User: The target is D-ribose pyranase from Lacticaseibacillus: MKKGVLLNSQISAVVADMGHWDTLGIGDLGMPVPKGTKKIDLSVKMGTPDLITVLRTTLTELEIQRVFLASEMKTENPKQLASIKKTVGDVPIVFIPQMELQDKVANTKAFVRTGEASHYSNVILESGVTF

The starting design is a minibinder of 75 residues: SKEFEEKMKMLMDKQKEVMEEYKKELEYIIKMAKSKENLKEELKDFMKQLGKQMKYYERMYEKIFKAEMEELAKQ

Predicted complex (target, then binder):
Amino acid sequence: MKKGVLLNSQISAVVADMGHWDTLGIGDLGMPVPKGTKKIDLSVKMGTPDLITVLRTTLTELEIQRVFLASEMKTENPKQLASIKKTVGDVPIVFIPQMELQDKVANTKAFVRTGEASHYSNVILESGVTF
Amino acid sequence: SKEFEEKMKMLMDKQKEVMEEYKKELEYIIKMAKSKENLKEELKDFMKQLGKQMKYYERMYEKIFKAEMEELAKQ
Repeated sequence: MKKGVLLNSQISAVVADMGHWDTLGIGDLGMPVPKGTKKIDLSVKMGTPDLITVLRTTLTELEIQRVFLASEMKTENPKQLASIKKTVGDVPIVFIPQMELQDKVANTKAFVRTGEASHYSNVILESGVTF
Repeated sequence: SKEFEEKMKMLMDKQKEVMEEYKKELEYIIKMAKSKENLKEELKDFMKQLGKQMKYYERMYEKIFKAEMEELAKQ
């Protein structure tokens, strides 16, 4: 069987194909995903899986250099923002309006839909390099 | 070398794009500030994130320079 923490085959395939500057979206149940963007739907029920579980698991195999978050999260979901900051560590964060974040989803390699139900719980991860 | 010049140009162009994004964020923070205290808190976090970003670029430039110096040393 596959070794490591990230066992999901669809996420694993996307991460393996990502190069420098490529992006991956991970977000809540309600995030609009444009018609041309690959959607990896992991939702089972409201709250399951949560955003942080999927994010942390993905980061065990994806080297990131930057994270985009919705500016609205600062006021509307500070608890989730704190959890995301802890999870991504020293990686810089750029805050943009939610509408711009939605526009950026069109340029991602995929959008991973979680069961997360709290407001503005979306991240766009920009790949770095390991060398 | 040509590889060095290409890597430097790519990194400089990307840094310029990234800095424009931070500039837009700063403009938004100032525009949407509800109070002087709110502005201070937002600017403190903004400067922290910008500092992390600048450190990232510093490390990337160092890698490119190190690789070129190692290549020159082979001559």

Where does it sit on the target?

Expert: Two binder helices lie against the target strand running from I93 to I96, whose backbone offers hydrogen bonds. Around it are the target's positively charged R66, K74, K85 and K104, which pair with the binder's acidic E21, E25, E42 and D45. Binder K14 and Y56 meet a neighboring target patch formed by H20, W21 and Q65. These structures and all the binding effects that follow, however plausible, are computed rather than measured.

User: With the starting design as the reference, what does E to I at position 21, in the binder's first helix, do?

Expert: This mutation is expected to hurt, so the reference stays. Binder E21 forms salt bridges with target R66 and K104 and rests against F68. Isoleucine cannot pair with those charges, which may be the cost, but the candidate cannot be placed reliably enough to describe its contacts.

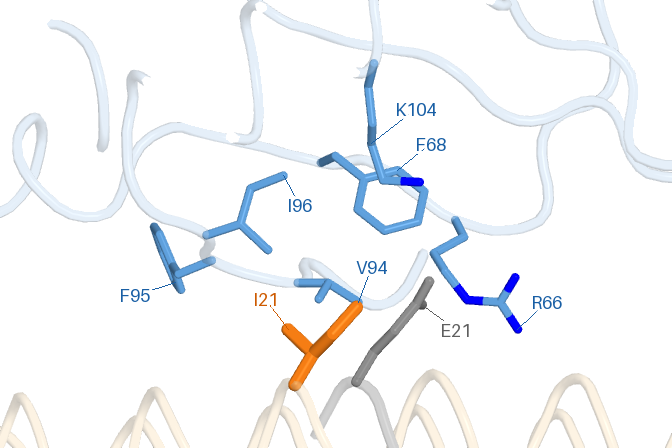
E to I at binder position 21 near target R66, F68 and K104, with the old side chain gray, the new one orange and target residues blue. Here and below, any dashes link polar atoms that lie close in one sampled model; the description keeps to bonds found in a majority of the models.

User: What about E to D at position 21?

Expert: The candidate is a better predicted binder and becomes the reference. Aspartate keeps the negative charge on a side chain one carbon shorter. It retains the salt bridge to target R66 while giving up K104 and F68. A compact acid may fit more comfortably here, though the contacts alone do not explain the gain.

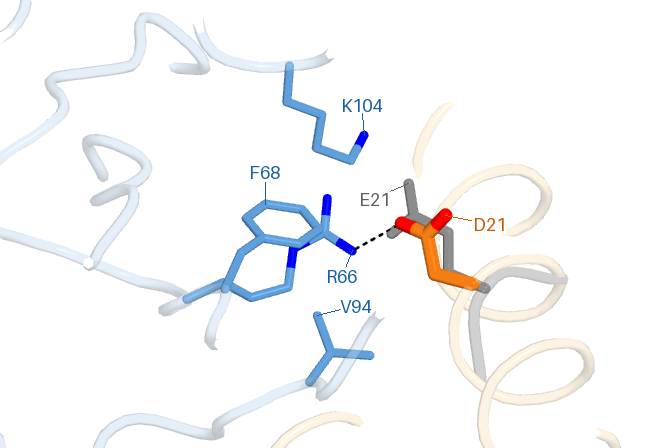
E to D at binder position 21, with target R66, F68, V94 and K104.

User: And from there, D to N at position 21?

Expert: Predicted binding is far weaker, and D21 stays. Asparagine is similar in size but neutral, and it lies against target V94 and I96 instead of pairing with R66. Elsewhere, binder Y57 gains a hydrogen bond to target R66, and binder Y28 leaves target P97. With the shape so little changed, the missing charge is a likely cause.

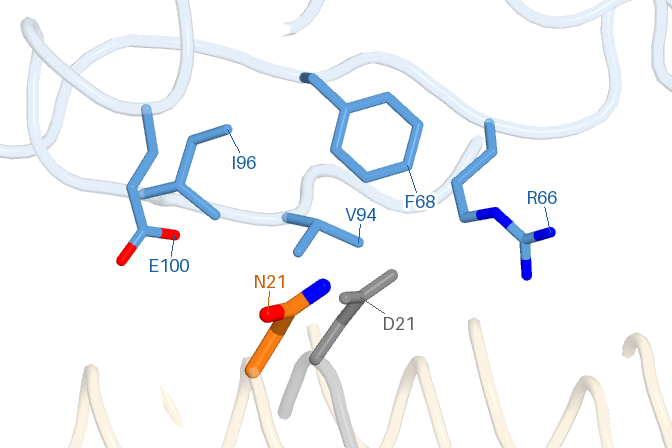
D to N at binder position 21, with target R66, V94 and I96.

User: How does K to Y at position 14, earlier in the first helix, fare?

Expert: Predicted binding is about the same, so the reference keeps lysine. Both side chains lie against target W21. Tyrosine also touches target R66 and E126 and hydrogen bonds to both and to Q65, while binder K52 gains a bond to the backbone of target G89. The extra contacts bring no clear benefit, perhaps because polar groups must give up water to make them.

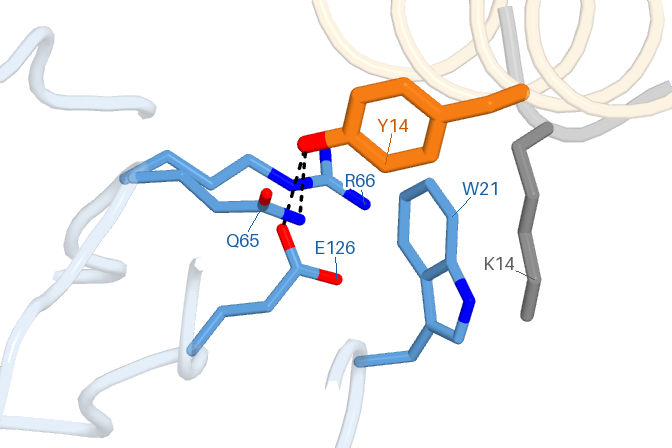
K to Y at binder position 14, with target W21, Q65, R66 and E126.

User: What does K to R at position 14 do?

Expert: It is expected to make little difference and is not carried forward. Arginine rests against target W21 just as lysine does. Both are long and positively charged, a combination that generally suits the face of a tryptophan ring.

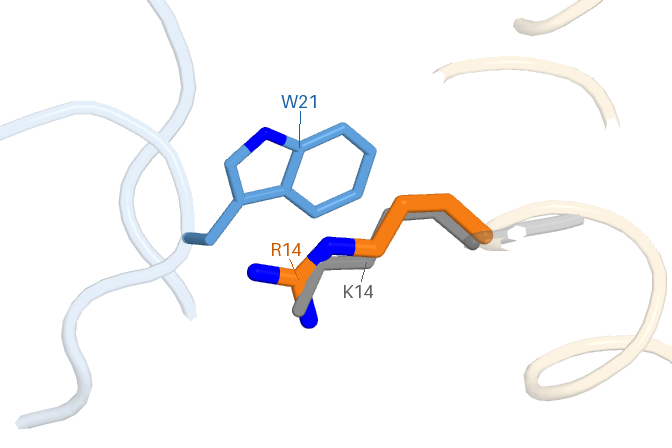
K to R at binder position 14, beside target W21.

User: In the second helix, what about Y to E at position 56?

Expert: This candidate is a comparable predicted binder, and the reference is unchanged. Binder Y56 leans on target Q65 and hydrogen bonds to it, whereas glutamate only grazes that residue. This suggests that the tyrosine's contacts contribute little overall.

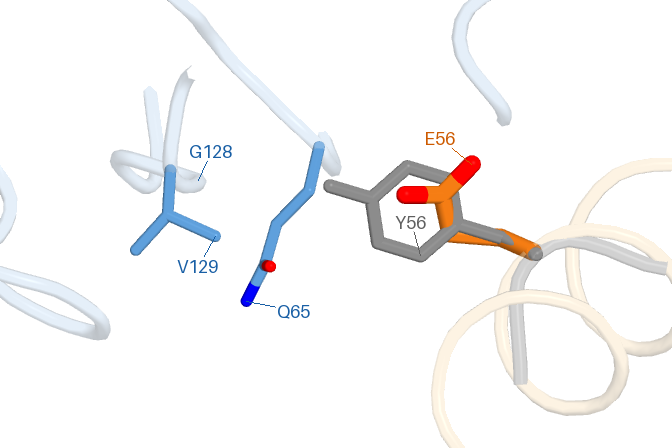
Y to E at binder position 56, with target Q65, G128 and V129.

User: What happens with Y to R at position 28, in the first helix?

Expert: The mutation is expected to help, and R28 joins D21 in the reference. Tyrosine sits against target S71 and P97. Arginine keeps the P97 contact, hydrogen bonds to the backbone of target F95 and forms a salt bridge with target E100. Binder K52 also gains a bond to the backbone of target G89. The benefit plausibly comes from a long, positive hydrogen bond donor reaching both the strand and a nearby acid.

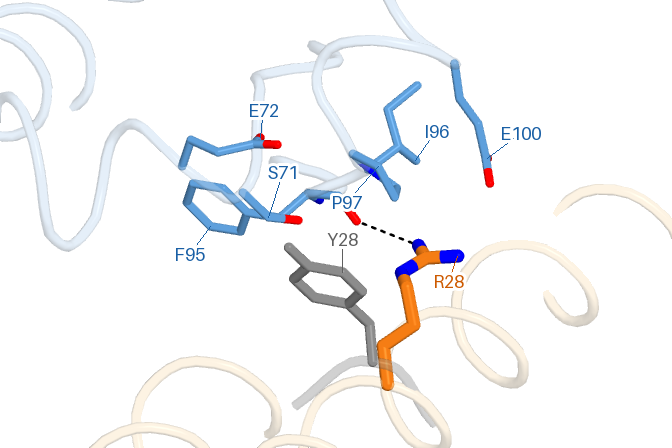
Y to R at binder position 28, with target S71, F95, P97 and E100.

User: And E to Q at position 25, one turn back along that helix?

Expert: The candidate is a much poorer predicted binder, so E25 stays. The glutamate forms a salt bridge with target K74, lies against target F95 and hydrogen bonds to its backbone. Glutamine preserves both F95 contacts and loses only the salt bridge, which points to the charge as the important feature.

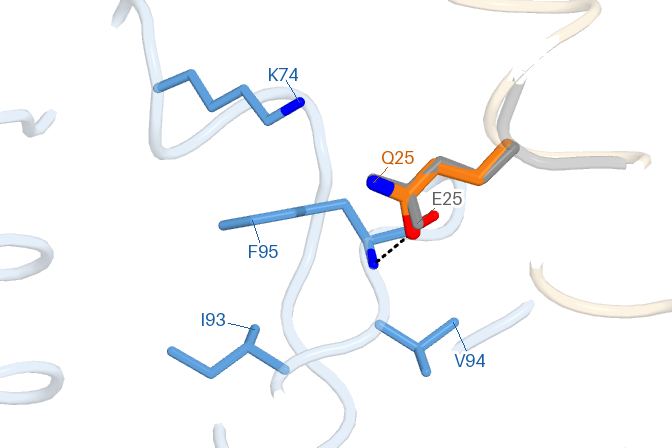
E to Q at binder position 25, with target K74, I93, V94 and F95.

User: How about E to S at position 25?

Expert: Predicted binding is again far weaker, and the reference holds. Serine loses the salt bridge to target K74 and the backbone bond to target F95, which it now scarcely reaches. Both replacements at this position are neutral, strengthening the inference that it needs an acid.

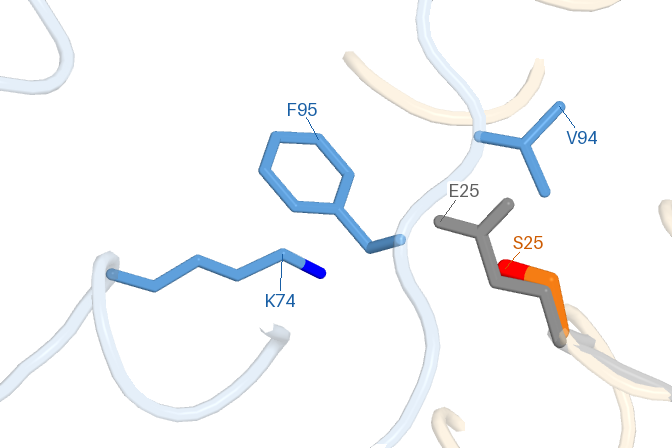
E to S at binder position 25, with target K74, V94 and F95.

User: What does K to L at position 14 do?

Expert: It is expected to hurt badly and is dropped. Leucine still touches target W21, but hydrogen bonds disappear elsewhere, from binder Y56 to target H20 and from binder K63 to the backbone of target F131. A branched, nonpolar side chain may alter how this end of the binder settles.

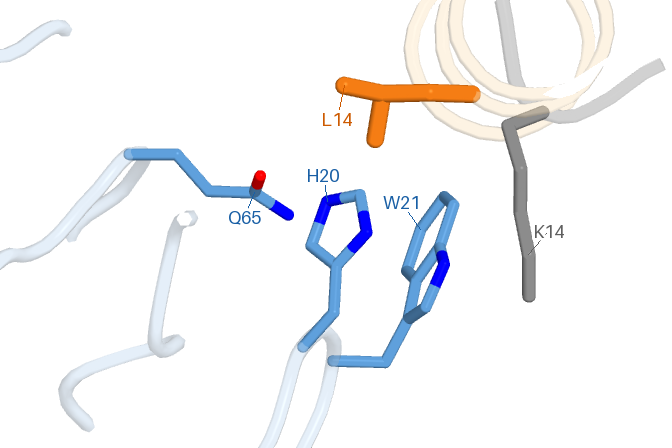
K to L at binder position 14, with target H20, W21 and Q65.

User: And K to F at position 14?

Expert: This is also a far poorer predicted binder, so K14 remains. Phenylalanine keeps the contact with target W21 and extends to Q65 and E126, but without the hydrogen bonds tyrosine makes there. Lysine, arginine and tyrosine all have polar tips, while leucine and phenylalanine do not. A reasonable inference is that this partly polar patch needs a polar group as well as packing.

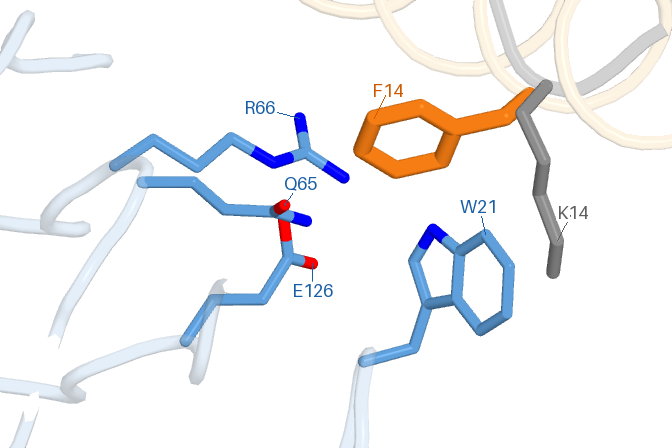
K to F at binder position 14, with target W21, Q65, R66 and E126.

User: What about E to D at position 42, in the second helix?

Expert: Predicted binding hardly changes, and the reference keeps E42. The glutamate forms a salt bridge with target K74, which the shorter aspartate only brushes. That bridge seems less important than the one binder E25 makes to the same lysine, although this mutation does leave a negative charge nearby.

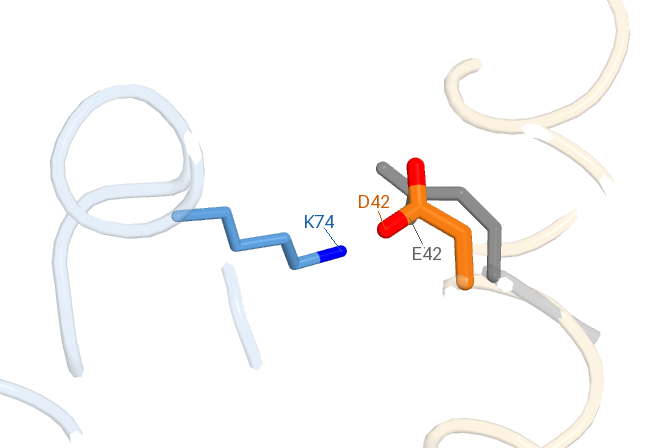
E to D at binder position 42, beside target K74.

User: How does D to Y at position 21 fare?

Expert: It is expected to hurt greatly, so D21 is retained. The small acid that pairs with target R66 gives way to a bulky neutral ring. The candidate has no dependable modelled position on the target, so crowding and loss of charge are only possible explanations.

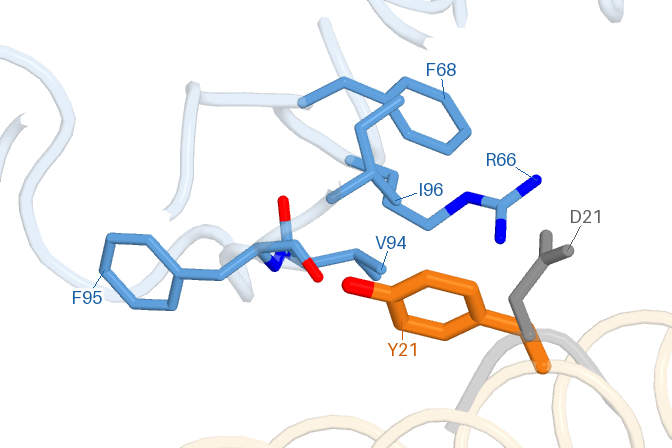
D to Y at binder position 21, laid onto the reference's pose, with target R66, F68, V94 and I96.

User: What does V to S at position 18, in the first helix, do?

Expert: The candidate is about level with the reference in predicted binding, and V18 stays. Valine rests against target R66, while serine hydrogen bonds to it. Arginine offers both a hydrocarbon stem and a polar tip, so one kind of contact may make up for the other.

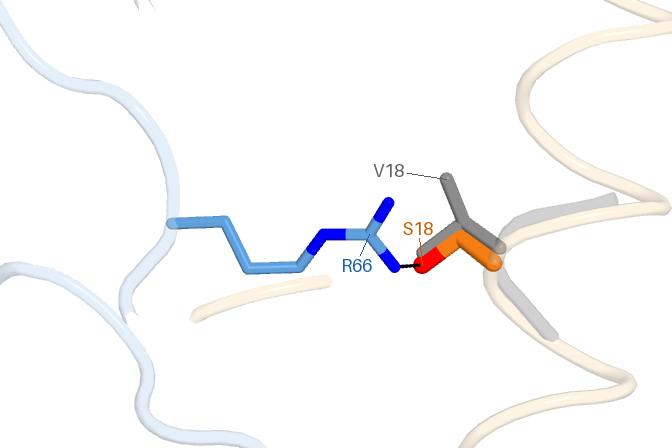
V to S at binder position 18, beside target R66.

User: And Q to F at position 49, in the second helix?

Expert: Predicted binding is much weaker, and the reference keeps Q49. The glutamine lies against target I93 and hydrogen bonds to its backbone. A phenylalanine side chain cannot make that bond and may be too bulky beside the strand, but the candidate's placement is too uncertain to show what happens.

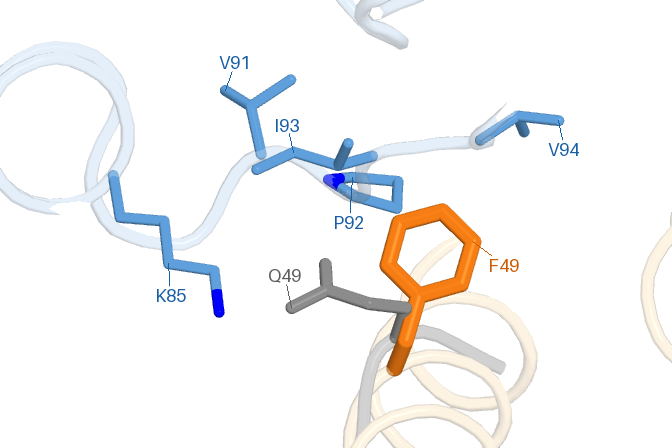
Q to F at binder position 49, laid onto the reference's pose, with target K85, P92 and I93.

User: What about Y to A at position 22, in the first helix?

Expert: This candidate is a poorer predicted binder and is set aside. Tyrosine covers target V94, whereas alanine makes no lasting contact. Binder V18 also leaves target R66, binder E25 loses its bridge to target K74, and binder K52 loses its bond to target G89, though binder Q53 gains one to target R66. The ring may help seat the surrounding interface.

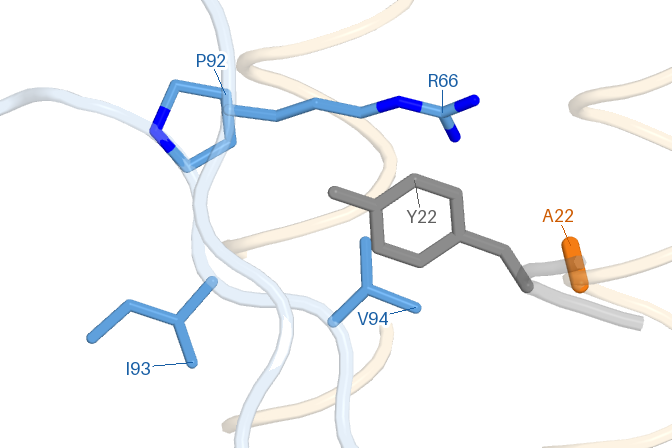
Y to A at binder position 22, with target R66, P92, I93 and V94.

User: What happens with Y to W at position 56?

Expert: Predicted binding is stronger, and W56 enters the reference. Tryptophan gives up tyrosine's hydrogen bonds to target H20 and Q65, but stays against Q65 and reaches W21. Binder M10 and L11 now also meet target W21, and binder V18 meets target V94. This added nonpolar packing appears to outweigh further losses: binder D21's salt bridge to target R66 and binder E25's bond to the backbone of target F95.

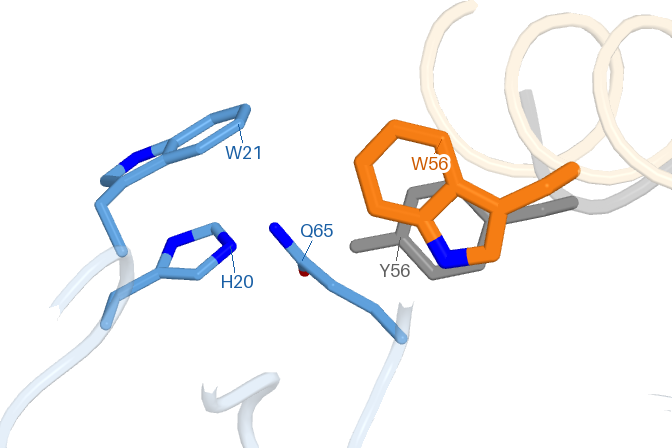
Y to W at binder position 56, with target H20, W21 and Q65.

User: And Y to F at position 22?

Expert: The mutation is expected neither to help nor to hurt appreciably, so Y22 stays. Phenylalanine keeps the contact with target V94 but lacks the hydroxyl that, in this reference, bonds to the backbone of target I93. Binder K52's bond to target G89 is lost too. Together with the alanine candidate, this suggests that the ring matters more than its hydroxyl.

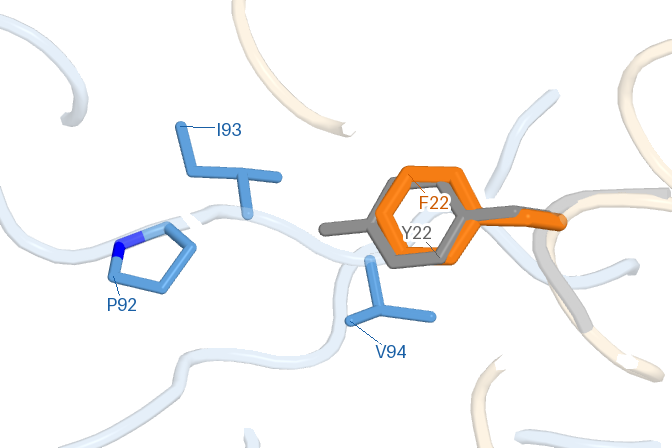
Y to F at binder position 22, with target P92, I93 and V94.

User: Which design is best overall?

Expert: It carries E to D at position 21, Y to R at position 28 and Y to W at position 56: SKEFEEKMKMLMDKQKEVMEDYKKELERIIKMAKSKENLKEELKDFMKQLGKQMKWYERMYEKIFKAEMEELAKQ

It is a far better predicted binder than the starting design, and its interface is modelled with confidence. Some earlier contacts do not persist, however. Binder D21 now lies against target V94 and I96, close to the like charge of target E100, and binder R28 shows no steady target contact. Their earlier salt bridges are therefore at most a partial explanation of their value.

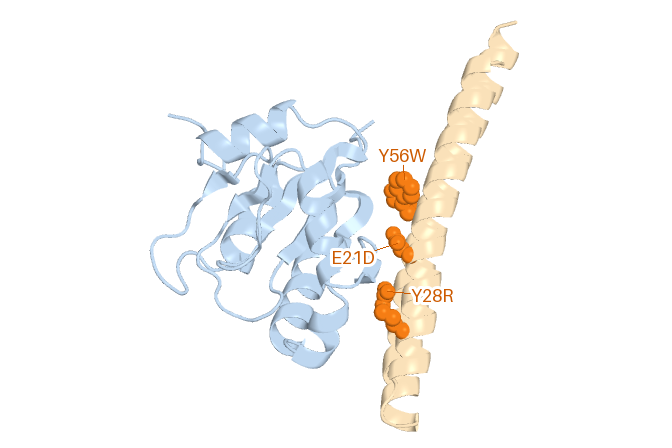
The whole final complex, with the target pale blue, the binder pale orange and the side chains that differ from the start as orange spheres.

User: So what does this target want from a binder?

Expert: Along the target strand, the predictions favor glutamate at binder position 25 to pair with target K74, an aromatic ring at 22 over target V94, and glutamine at 49 to bond to the backbone of target I93. They also prefer a short acid at binder position 21 and arginine over tyrosine at 28. Around target W21, they favor tryptophan at binder position 56 and a long side chain with a polar tip at 14. Binder positions 18 and 42 tolerate the modest changes tried.

In the binder, the predictions argue against neutral replacements at 21 or 25, purely nonpolar side chains at 14, phenylalanine at 49 and removal of the ring at 22.